Reading an antibody interface on a carboxymuconolactone decarboxylase-like protein

The target is a carboxymuconolactone decarboxylase-like domain-containing protein, possibly just one domain of it, and the binder is an antibody Fv.

Target sequence: MKTRINYAKASPEAFKAVMALENYVQSSGLEHRFIHLIKLRASIINGCAFCVDMHVKESRHDGLSEQWINLMSVWRESPVYTEQERALLGWVDAVTKIAETGAPDDAFETLRAHFSDEEIVKITVAIGAINTWNRIAVGFRSQHPVEAAAKAA

Starting design: VH: QVQLVESGGGLVQPGGSLRLSCAASGFTFSDFSMSWVRQAPGKGLEWVSAISGYIDSSYYADSVKGRFTISRDNSKNTLYLQMNSLRAEDTAVYYCARYGGVASPLSGFGVWGQGTLVTVSS VL: QSALTQPASVSGSPGQSITISCTGTSSDFKNFKNFSWYQQHPGKAPKLMIYGVSRRPSGVSNRFSGSKSGNTASLTISGLQAGDEADYYCSSFDVSKMQEVFGTGTKVEIK

Folding the sequences together gives this model.
Amino acid sequence: MKTRINYAKASPEAFKAVMALENYVQSSGLEHRFIHLIKLRASIINGCAFCVDMHVKESRHDGLSEQWINLMSVWRESPVYTEQERALLGWVDAVTKIAETGAPDDAFETLRAHFSDEEIVKITVAIGAINTWNRIAVGFRSQHPVEAAAKAA
Amino acid sequence: QVQLVESGGGLVQPGGSLRLSCAASGFTFSDFSMSWVRQAPGKGLEWVSAISGYIDSSYYADSVKGRFTISRDNSKNTLYLQMNSLRAEDTAVYYCARYGGVASPLSGFGVWGQGTLVTVSS
Amino acid sequence: QSALTQPASVSGSPGQSITISCTGTSSDFKNFKNFSWYQQHPGKAPKLMIYGVSRRPSGVSNRFSGSKSGNTASLTISGLQAGDEADYYCSSFDVSKMQEVFGTGTKVEIK
């Protein structure tokens, strides 16, 4: 499978526009745990291997457990997520699949029980940001690095 | 332990060329964006260049564009800086630096080498 | 090139708190959102003290804190100690140019 377009080289200005949105998300005051959750879950839903590979590594590097990372794909079936994280995961799912879900009231009310109006706007913008990256990476077939198999000691 | 070790510094005449190397160990090199940062004697820090770990792209300070080329060899865990058309104002200690987070320039430089001195003098 | 301006020096007595400012020009401030701070002792490589405006890397004392207000990022050192005497640099990523920018540097002196 080959990369269709190197978007950062083909249009530096378009890349900078998305980077400006990312810069906002990272400076928004959201806890990094929530940003990792949003990025990883949306990337799983959108089937972005490039993004999943990156955000698994980012989460691991920032101290999120292997169990927390590995069970994100089936989070509803796992007790490892707090009620606050579950509310956030439900909103990520609803907004990422917005054409199907319409961002329903029950997902929103569950979210509002755990986050302020200001936080909900920040969260929703962060979901939009990662969905933008997912579309670019999948659409242009961005390739994640492939690691050599580690030899058993 | 995470470690960066620079080499290749030295004395060079104006107009000359030099290639710096940075050997990385203790982490998965290919996952991280890398940078060169320099410091002239008695002066502050100046960012020189960065190269992405995930996106195939490189970036340069205006002062070095067209003269310096950053590159990496992931099979050798090594970062490079090719410096051409050197000028007296390029005299500095050159540090190899790794970003603190995977793929993000927003985490700062969490790992630094010891630096290698480049002196450009006639 | 974009600039981040710091005072040339800041001094304090042992046990006091000091604050170092890092200010972008008003035309450039909208491009600088995430700030990092580095400590550098003479002859040594810089050490990351703060990133993401206010986050401390593992192993950095909670005496160091970062904040941002208006056009200015700030590093505060509480409980000032002799080992804090060093040069301090802010930095931020300029998205409009895809370039990292370091501040002018501040020497912290213990008196």
């Amino acid at each position: 499978m080959k990369t269709r377009i190197n978007y950062a080289k083909a249009s530096p200005e378009a890349f900078k526009a998305v980077m400006a949105l990312e810069n906002y998300v990272q400076s928004s005051g959201l806890e990094h745990r929530f940003i990792h959750l949003i990025k990883l879950r949306a990337s799983i839903i959108n089937g972005c291997a490039f993004c999943v590979d990156m955000h698994v590594k980012e989460s691991r590097h920032d101290g999120l457990s292997e169990q927390w990372i590995n069970l994100m794909s089936v989070w509803r079936e796992s007790p490892v997520y707090t009620e606050q994280e579950r509310a956030l995961l439900g909103w990520v799912d609803a907004v990422t699949k917005i054409a199907e879900t319409g961002a329903p009231d029950d997902a929103f009310e569950t979210l509002r029980a755990h986050f302020s109006d200001e936080e909900i706007v920040k969260i929703t913008v962060a979901i939009g940001a990662i969905n933008t990256w997912n579309r670019i990476a999948v659409g242009f077939r961005s390739q994640h690095p492939v690691e050599a198999a580690a030899k058993a000691a | 332990q995470v470690q960066l070790v620079e080499s290749g510094g030295g004395l060079v005449q104006p107009g000359g060329s030099l290639r710096l190397s940075c050997a990385a160990s203790g982490f998965t090199f290919s996952d991280f964006s890398m940078s060169w940062v320099r410091q002239a004697p008695g002066k502050g820090l100046e960012w020189v260049s960065a190269i992405s770990g995930y996106i195939d792209s490189s970036y340069y300070a205006d002062s070095v564009k067209g003269r310096f080329t950053i590159s990496r060899d992931n099979s050798k865990n090594t970062l490079y800086l090719q410096m051409n058309s050197l000028r007296a104002e390029d005299t500095a200690v050159y540090y190899c630096a790794r970003y603190g987070g995977v793929a993000s320039p927003l985490s700062g430089f969490g790992v630094w080498g010891q630096g290698t001195l480049v002196t450009v003098s006639s | 090139q974009s600039a981040l301006t710091q005072p040339a020096s800041v001094s304090g007595s042992p046990g006091q708190s000091i604050t170092i400012s890092c200010t972008g020009t008003s035309s450039d401030f909208k491009n600088f959102k995430n700030f990092s701070w580095y400590q550098q002792h003479p002859g040594k490589a810089p050490k990351l003290m703060i990133y993401g405006v206010s986050r401390r890397p593992s192993g950095v004392s909670n005496r160091f804190s970062g904040s941002k207000s208006g056009n200015t990022a700030s590093l505060t050192i509480s409980g000032l100690q002799a080992g804090d005497e060093a040069d301090y640099y802010c930095s931020s990523f300029d998205v409009s140019k895809m370039q990292e920018v370091f501040g002018t540097g501040t020497k912290v002196e213990i008196k």

The site is mostly helical, taking in target residues from Phe15 to Ser27, His32, and residues from Phe50 to Asp62, along with a loop around Pro145. Numbering runs sequentially along each chain rather than following an antibody scheme. Every structure and binding verdict here comes from computation, not measurement. Each design is made from, and compared with, the reference: the best design so far, initially the starting one.

1. Problem: Following heavy-chain F32P and light-chain R55Y, how does the binder compare with the reference? Solution: It is predicted to bind comparably, so the reference stands. Light-chain Arg55, in CDR-L2, hydrogen-bonds to target His32 and forms a salt bridge with Asp62. Tyrosine gives these up but lies against target Gly29, Leu30 and His32, hydrogen-bonding to the Leu30 backbone. Heavy-chain Pro32 loses the phenylalanine's contact with target His61, while CDR-H3 gains backbone hydrogen bonds to Glu58. Gains and losses may roughly cancel.

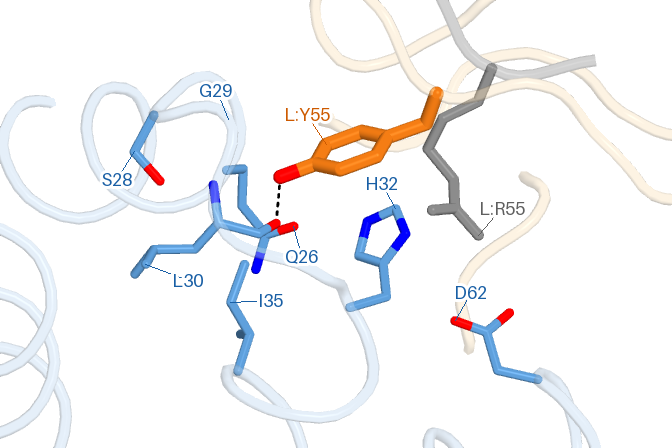
Light-chain R55Y near target Gly29, Leu30, His32 and Asp62, with the old side chain gray, the new one orange and target residues blue. Here and below, any dashes link polar atoms that lie close in one sampled model; some don't hold up in repeat predictions, and the text doesn't count them.

2. Problem: Heavy-chain F109L: keep or toss, binding-wise? Solution: Either, since predicted binding is about the same; the reference stays. Neither phenylalanine nor leucine at this CDR-H3 position makes lasting contact with the target, which probably explains why exchanging one hydrophobic side chain for another matters little.

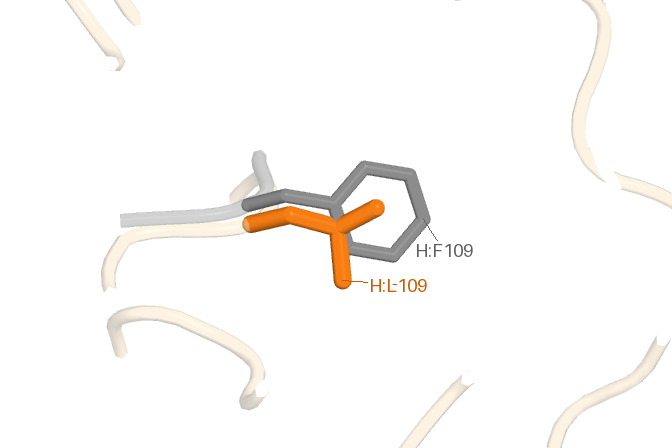
Heavy-chain F109L, with no target residue near enough to be drawn.

3. Problem: Could heavy-chain I55D and light-chain V95Y cost the binder some of its grip? Solution: Yes, the predicted grip loosens greatly, and both are discarded. In the reference, heavy-chain Ile55 rests against target Phe15, and light-chain Val95 nestles among target Met19, Ala20 and Asn23. The variant cannot be placed reliably, so its contacts are unknown. A charge beside a hydrophobic ring and a bulky ring in a small space are both plausible problems, but this design cannot separate them.

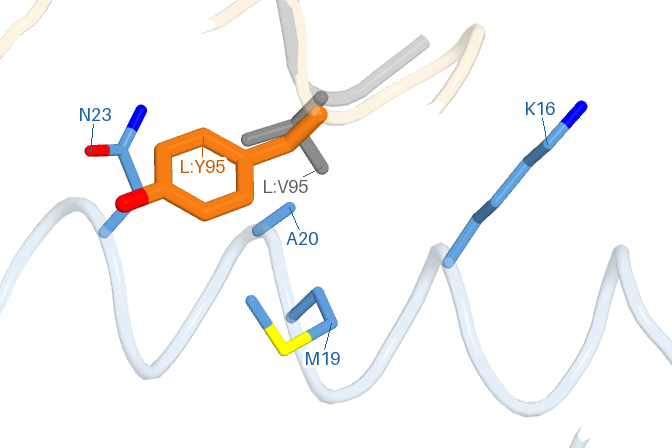
Light-chain V95Y laid onto the earlier design's pose, beside target Lys16, Met19, Ala20 and Asn23.

4. Problem: With heavy-chain F32W/D56L, how does binding compare? Solution: It is expected to be similar, and neither mutation is retained. Tryptophan meets target His61 as phenylalanine does in CDR-H1. In CDR-H2, leucine loses the aspartate's salt bridge to target Lys9 and its backbone hydrogen bond to Asn6. Those polar links appear dispensable, at least in this pairing.

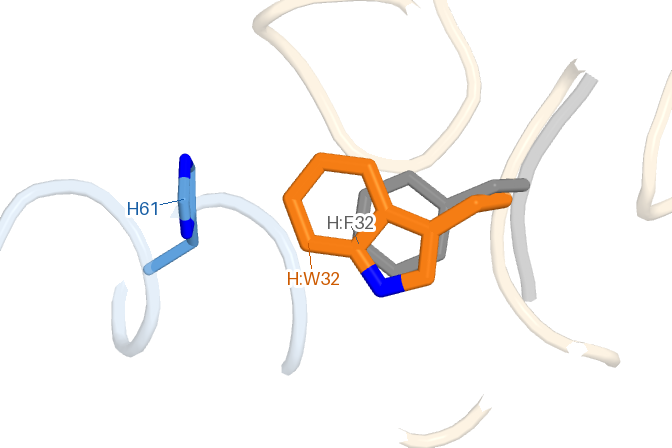
Heavy-chain F32W beside target His61.

5. Problem: Heavy-chain G100Y: keep or toss? Solution: Keep; predicted binding improves, and this becomes the reference. Both glycine and tyrosine make a backbone hydrogen bond to target His61, so the contacts do not explain the gain. One possibility is that replacing flexible glycine steadies CDR-H3 in a shape suited to binding.

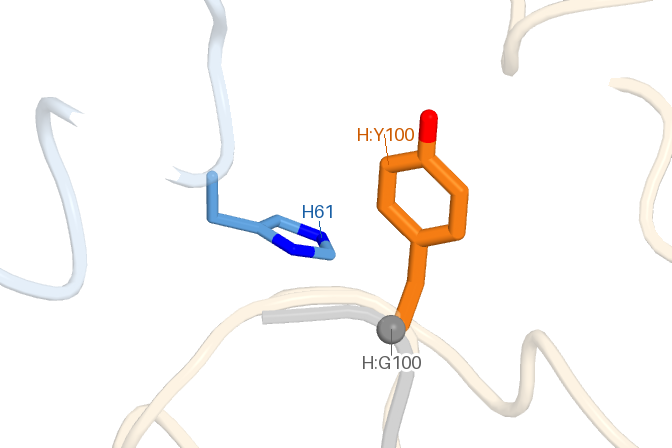
Heavy-chain G100Y beside target His61.

6. Problem: Could light-chain Y51N/K97Q weaken the hold on the target? Solution: No, the modelled hold stays about as before, and the reference is unchanged. Light-chain Tyr51, a framework residue, leans on target His32, while Lys97 in CDR-L3 only grazes target Lys16. Neither replacement keeps a lasting contact, suggesting that these side chains contribute little.

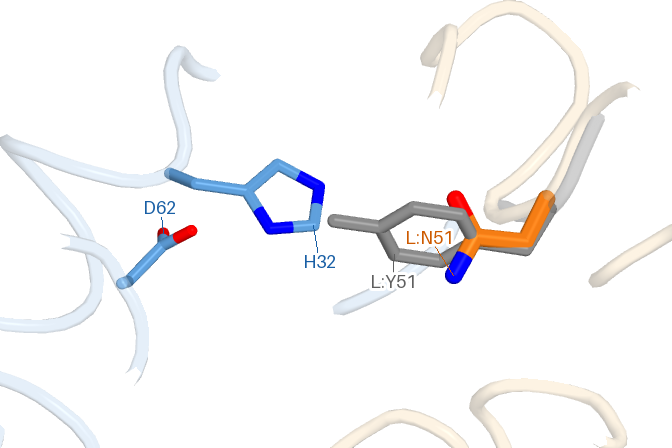
Light-chain Y51N near target His32 and Asp62.

7. Problem: Following light-chain N34G/S96K, how does the binder compare? Solution: It is predicted to bind worse, so both are dropped. Light-chain Asn34, in CDR-L1, hydrogen-bonds to the side chain and backbone of target Asn23 and touches Gln26; glycine does none of this. Light-chain Lys96 preserves the serine's backbone hydrogen bond to target Lys16 but brings a positive charge near that lysine. Light-chain Val95 and heavy-chain Leu106 also lose touch with target Met19. The emptied space or the added charge could be responsible.

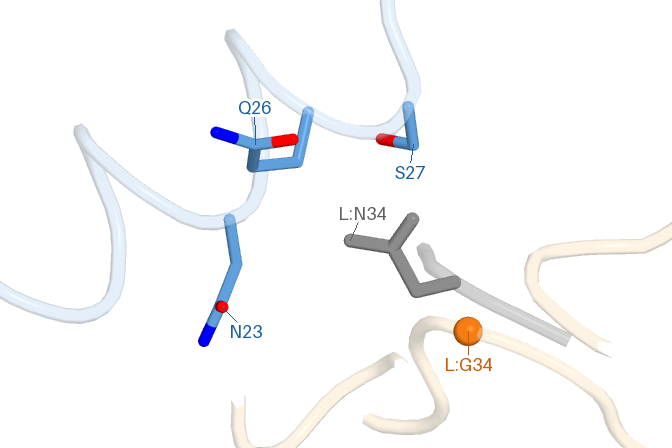
Light-chain N34G near target Asn23, Gln26 and Ser27.

8. Problem: Light-chain Y51F/M98I: keep or toss? Solution: Either; computed binding hardly changes, and the reference remains. Light-chain Phe51 loses the contact with target His32. In CDR-L3, isoleucine covers target Phe15, Lys16 and Met19 just as methionine does, so this largely nonpolar patch seems to accept a branched substitute.

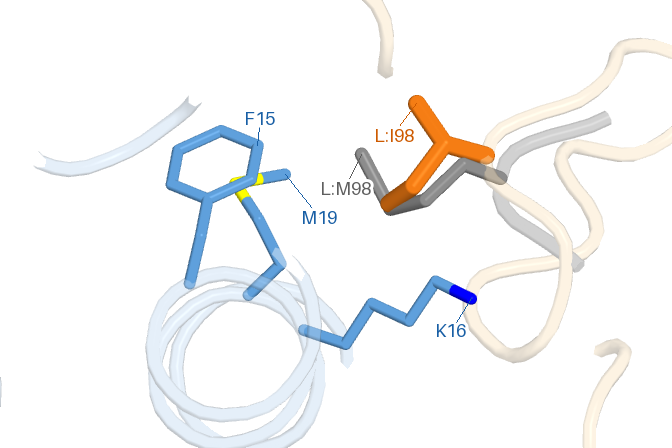
Light-chain M98I against target Phe15, Lys16 and Met19.

9. Problem: Could heavy-chain G101Q and light-chain N34Y cost some grip? Solution: Yes, the predicted grip loosens, and the pair is set aside. Heavy-chain Gly101 only brushes target His61, whereas glutamine reaches Glu58 and hydrogen-bonds to His61 and Asp62. Light-chain Tyr34 still touches target Gln26 but lacks the hydrogen bonds to Asn23, and heavy-chain Leu106 loses target Met19, Glu22 and Asn23. The ring may fit poorly, or CDR-H3 may need its glycine; new hydrogen bonds do not guarantee a better design.

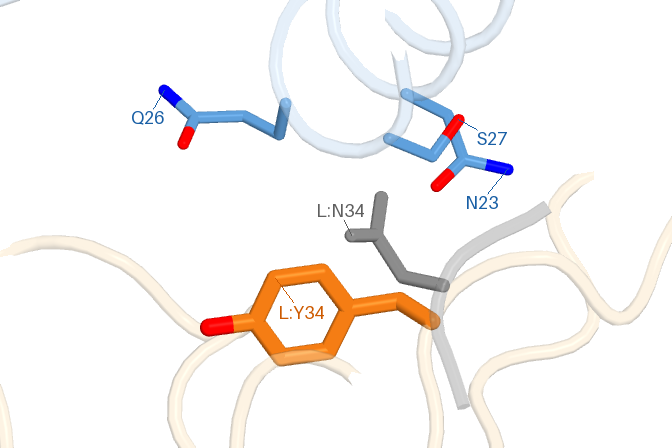
Light-chain N34Y near target Asn23, Gln26 and Ser27.

10. Problem: How does the binder fare after light-chain M98L? Solution: It is predicted to bind comparably, so methionine stays. Leucine keeps contact with target Phe15 and Lys16 but no longer reaches Met19. Together with the isoleucine result, this suggests that the exact shape of the hydrophobic side chain is not critical here.

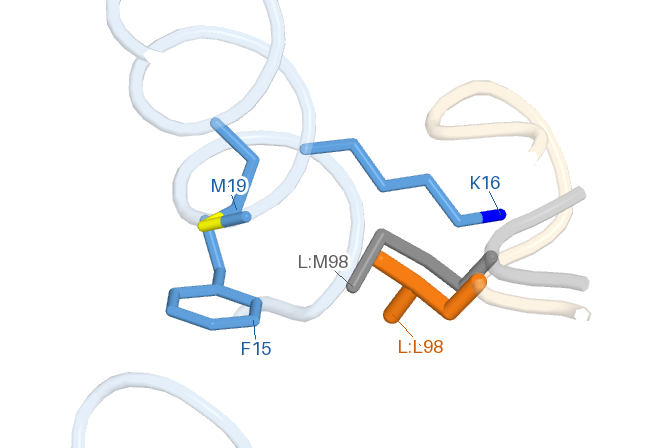
Light-chain M98L beside target Phe15, Lys16 and Met19.

11. Problem: Heavy-chain Y59E and light-chain Y51R: keep or toss? Solution: Either, as expected binding is much the same; the reference carries on. Heavy-chain Tyr59 just skims target Phe15, and glutamate makes no stable contact. Light-chain Arg51 trades the contact with target His32 for a salt bridge to Asp62. That bridge may add little because exposed charges already interact well with water.

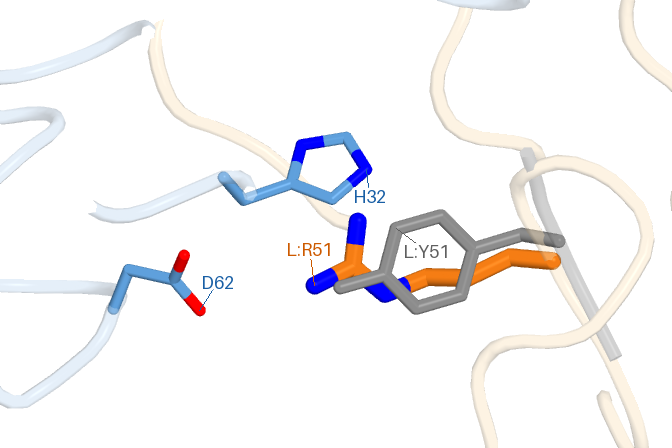
Light-chain Y51R near target His32 and Asp62.

12. Problem: Could heavy-chain Y54L and light-chain N34Q loosen the binder's hold? Solution: Yes, the modelled hold weakens, and neither goes forward. Heavy-chain Tyr54, in CDR-H2, sits against target Phe50, Met54 and Pro145 and hydrogen-bonds to Asp53 and Lys57. Leucine retains the nonpolar contacts but cannot supply those bonds. Light-chain Gln34 touches target Gln26 and Ser27 without bonding to Asn23. The missing tyrosine hydroxyl is a reasonable suspect, although polar links disappear at both positions.

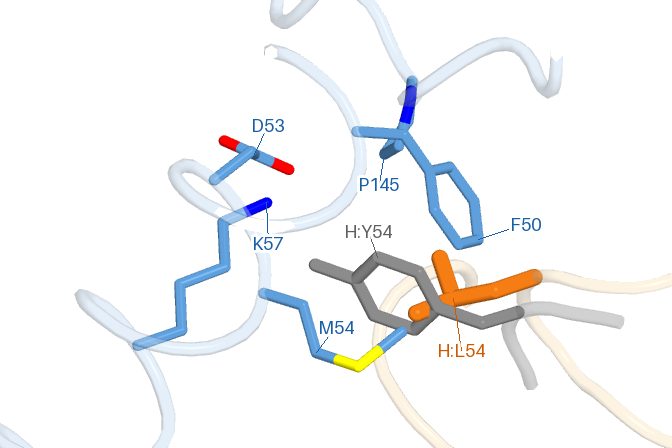
Heavy-chain Y54L among target Phe50, Asp53, Met54, Lys57 and Pro145.

13. Problem: Following light-chain N34L/V53T, how does the binder compare? Solution: It is predicted to bind better, and both mutations enter the reference. Light-chain Leu34 gives up the hydrogen bonds to target Asn23 and lies against Gln26 and Ser27. Light-chain Thr53 loses the valine's faint contact with target Ser27. Heavy-chain Thr28 and Tyr100 gain packing with target Glu147 and His61, respectively, while heavy-chain Leu106 loses Met19, Glu22 and Asn23.

Similar shifts appear in design 9, and glutamine reaches the same target residues as leucine in design 12, so contacts alone do not explain the gain. The Asn23 bonds are evidently not essential. Leucine may be easier to bury than an amide and easier to fit than a ring, but every change at light-chain position 34 comes with a second mutation.

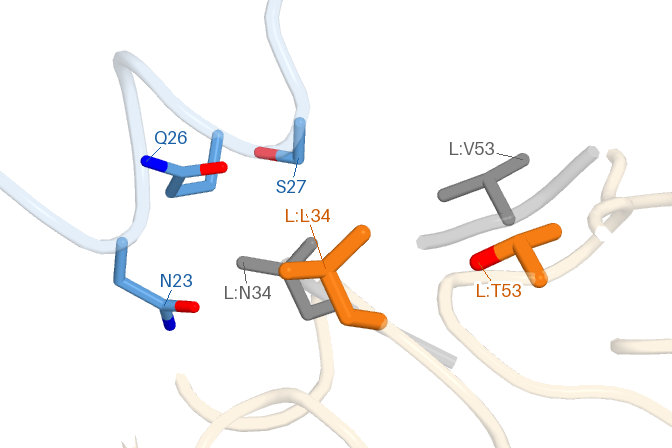
Light-chain N34L/V53T near target Asn23, Gln26 and Ser27.

14. Problem: Heavy-chain S52L/F109L: keep or toss? Solution: Keep; computed binding improves, making this the reference. Heavy-chain Ser52 has no lasting target contact, but leucine reaches target Phe15. Nearby, heavy-chain Ile55 gains target Phe50, and heavy-chain Tyr54 adds contact with target His144 and a hydrogen bond to the Met54 backbone. Links to target Asn6 and Lys9 disappear, as does heavy-chain Phe32's contact with His61. Heavy-chain Leu109 stays clear of the target. Since F109L alone is neutral on the starting design, fuller hydrophobic packing from S52L is the likelier cause.

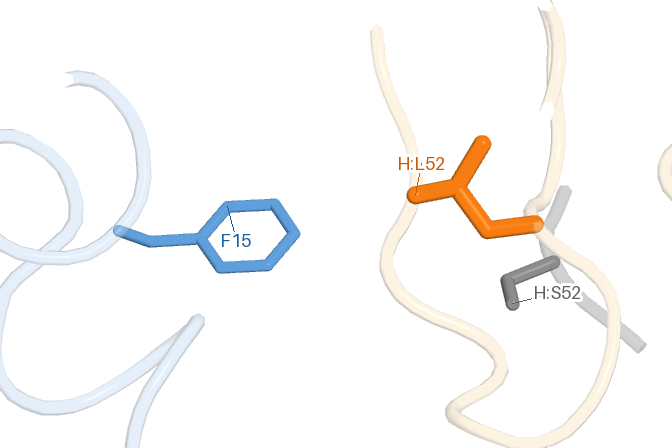
Heavy-chain S52L beside target Phe15.

15. Problem: Could light-chain V95Y cost the binder some grip? Solution: Yes, the predicted grip loosens, so valine stays. Tyrosine still touches target Ala20 and Asn23 but loses Met19. Across the interface, heavy-chain Tyr54 loses its bond to the target Met54 backbone, and heavy-chain Ile55 loses Phe50. The ring is probably too large and nudges the binder out of position, which may also account for part of the loss in design 3.

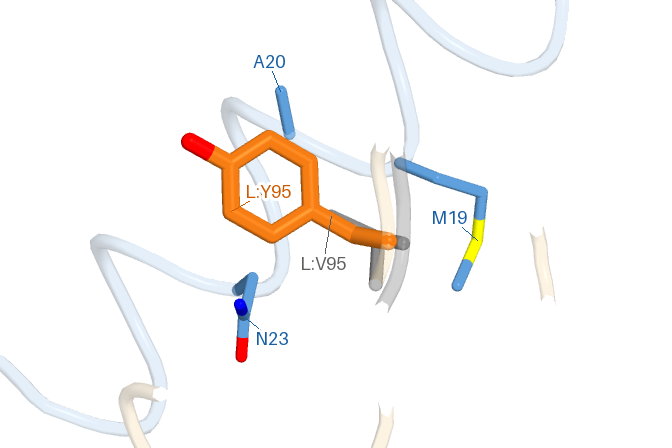
Light-chain V95Y beside target Met19, Ala20 and Asn23.

The best overall is design 14, which carries heavy-chain S52L/G100Y/F109L and light-chain N34L/V53T. It has a confidently modelled interface and is predicted to bind far better than the starting design.

Final design: VH: QVQLVESGGGLVQPGGSLRLSCAASGFTFSDFSMSWVRQAPGKGLEWVSAILGYIDSSYYADSVKGRFTISRDNSKNTLYLQMNSLRAEDTAVYYCARYYGVASPLSGLGVWGQGTLVTVSS VL: QSALTQPASVSGSPGQSITISCTGTSSDFKNFKLFSWYQQHPGKAPKLMIYGTSRRPSGVSNRFSGSKSGNTASLTISGLQAGDEADYYCSSFDVSKMQEVFGTGTKVEIK

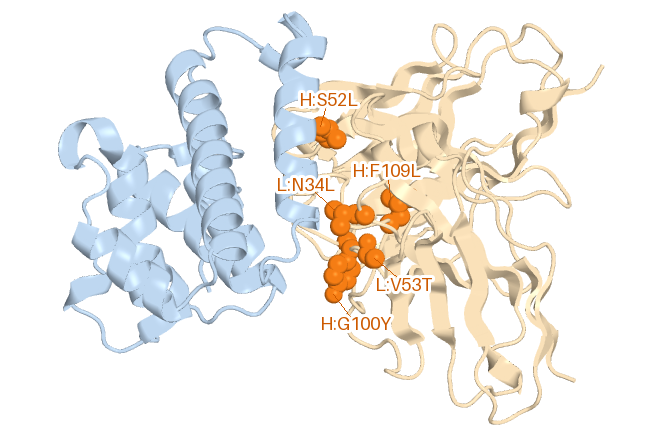
The whole final complex, with the target pale blue, the binder pale orange and side chains that differ from the start as orange spheres.

What does this target want? The predictions favor hydrophobic side chains at heavy-chain 52 and 55 against target Phe15, and tyrosine at heavy-chain 54, combining packing around Phe50, Met54 and Pro145 with hydrogen bonds to Asp53 and Lys57. They prefer tyrosine to glycine at heavy-chain 100, beside target His61. Heavy-chain Asp31, Val102 and Ala103 also engage that helix, though their alternatives are untested.

On the light chain, they favor compact valine at 95 against target Met19, Ala20 and Asn23, and leucine at 34 against Gln26 and Ser27, at least alongside light-chain Thr53. Methionine, isoleucine or leucine serves at light-chain 98, and light-chain 51 is tolerant. The clearest thing to avoid is a bulky tyrosine at light-chain 95. With less certainty, because the mutations come paired, the predictions also discourage aspartate at heavy-chain 55, leucine at heavy-chain 54, and glycine, tyrosine or glutamine at light-chain 34. Overall, well-fitted packing appears to count for more than extra salt bridges at the rim.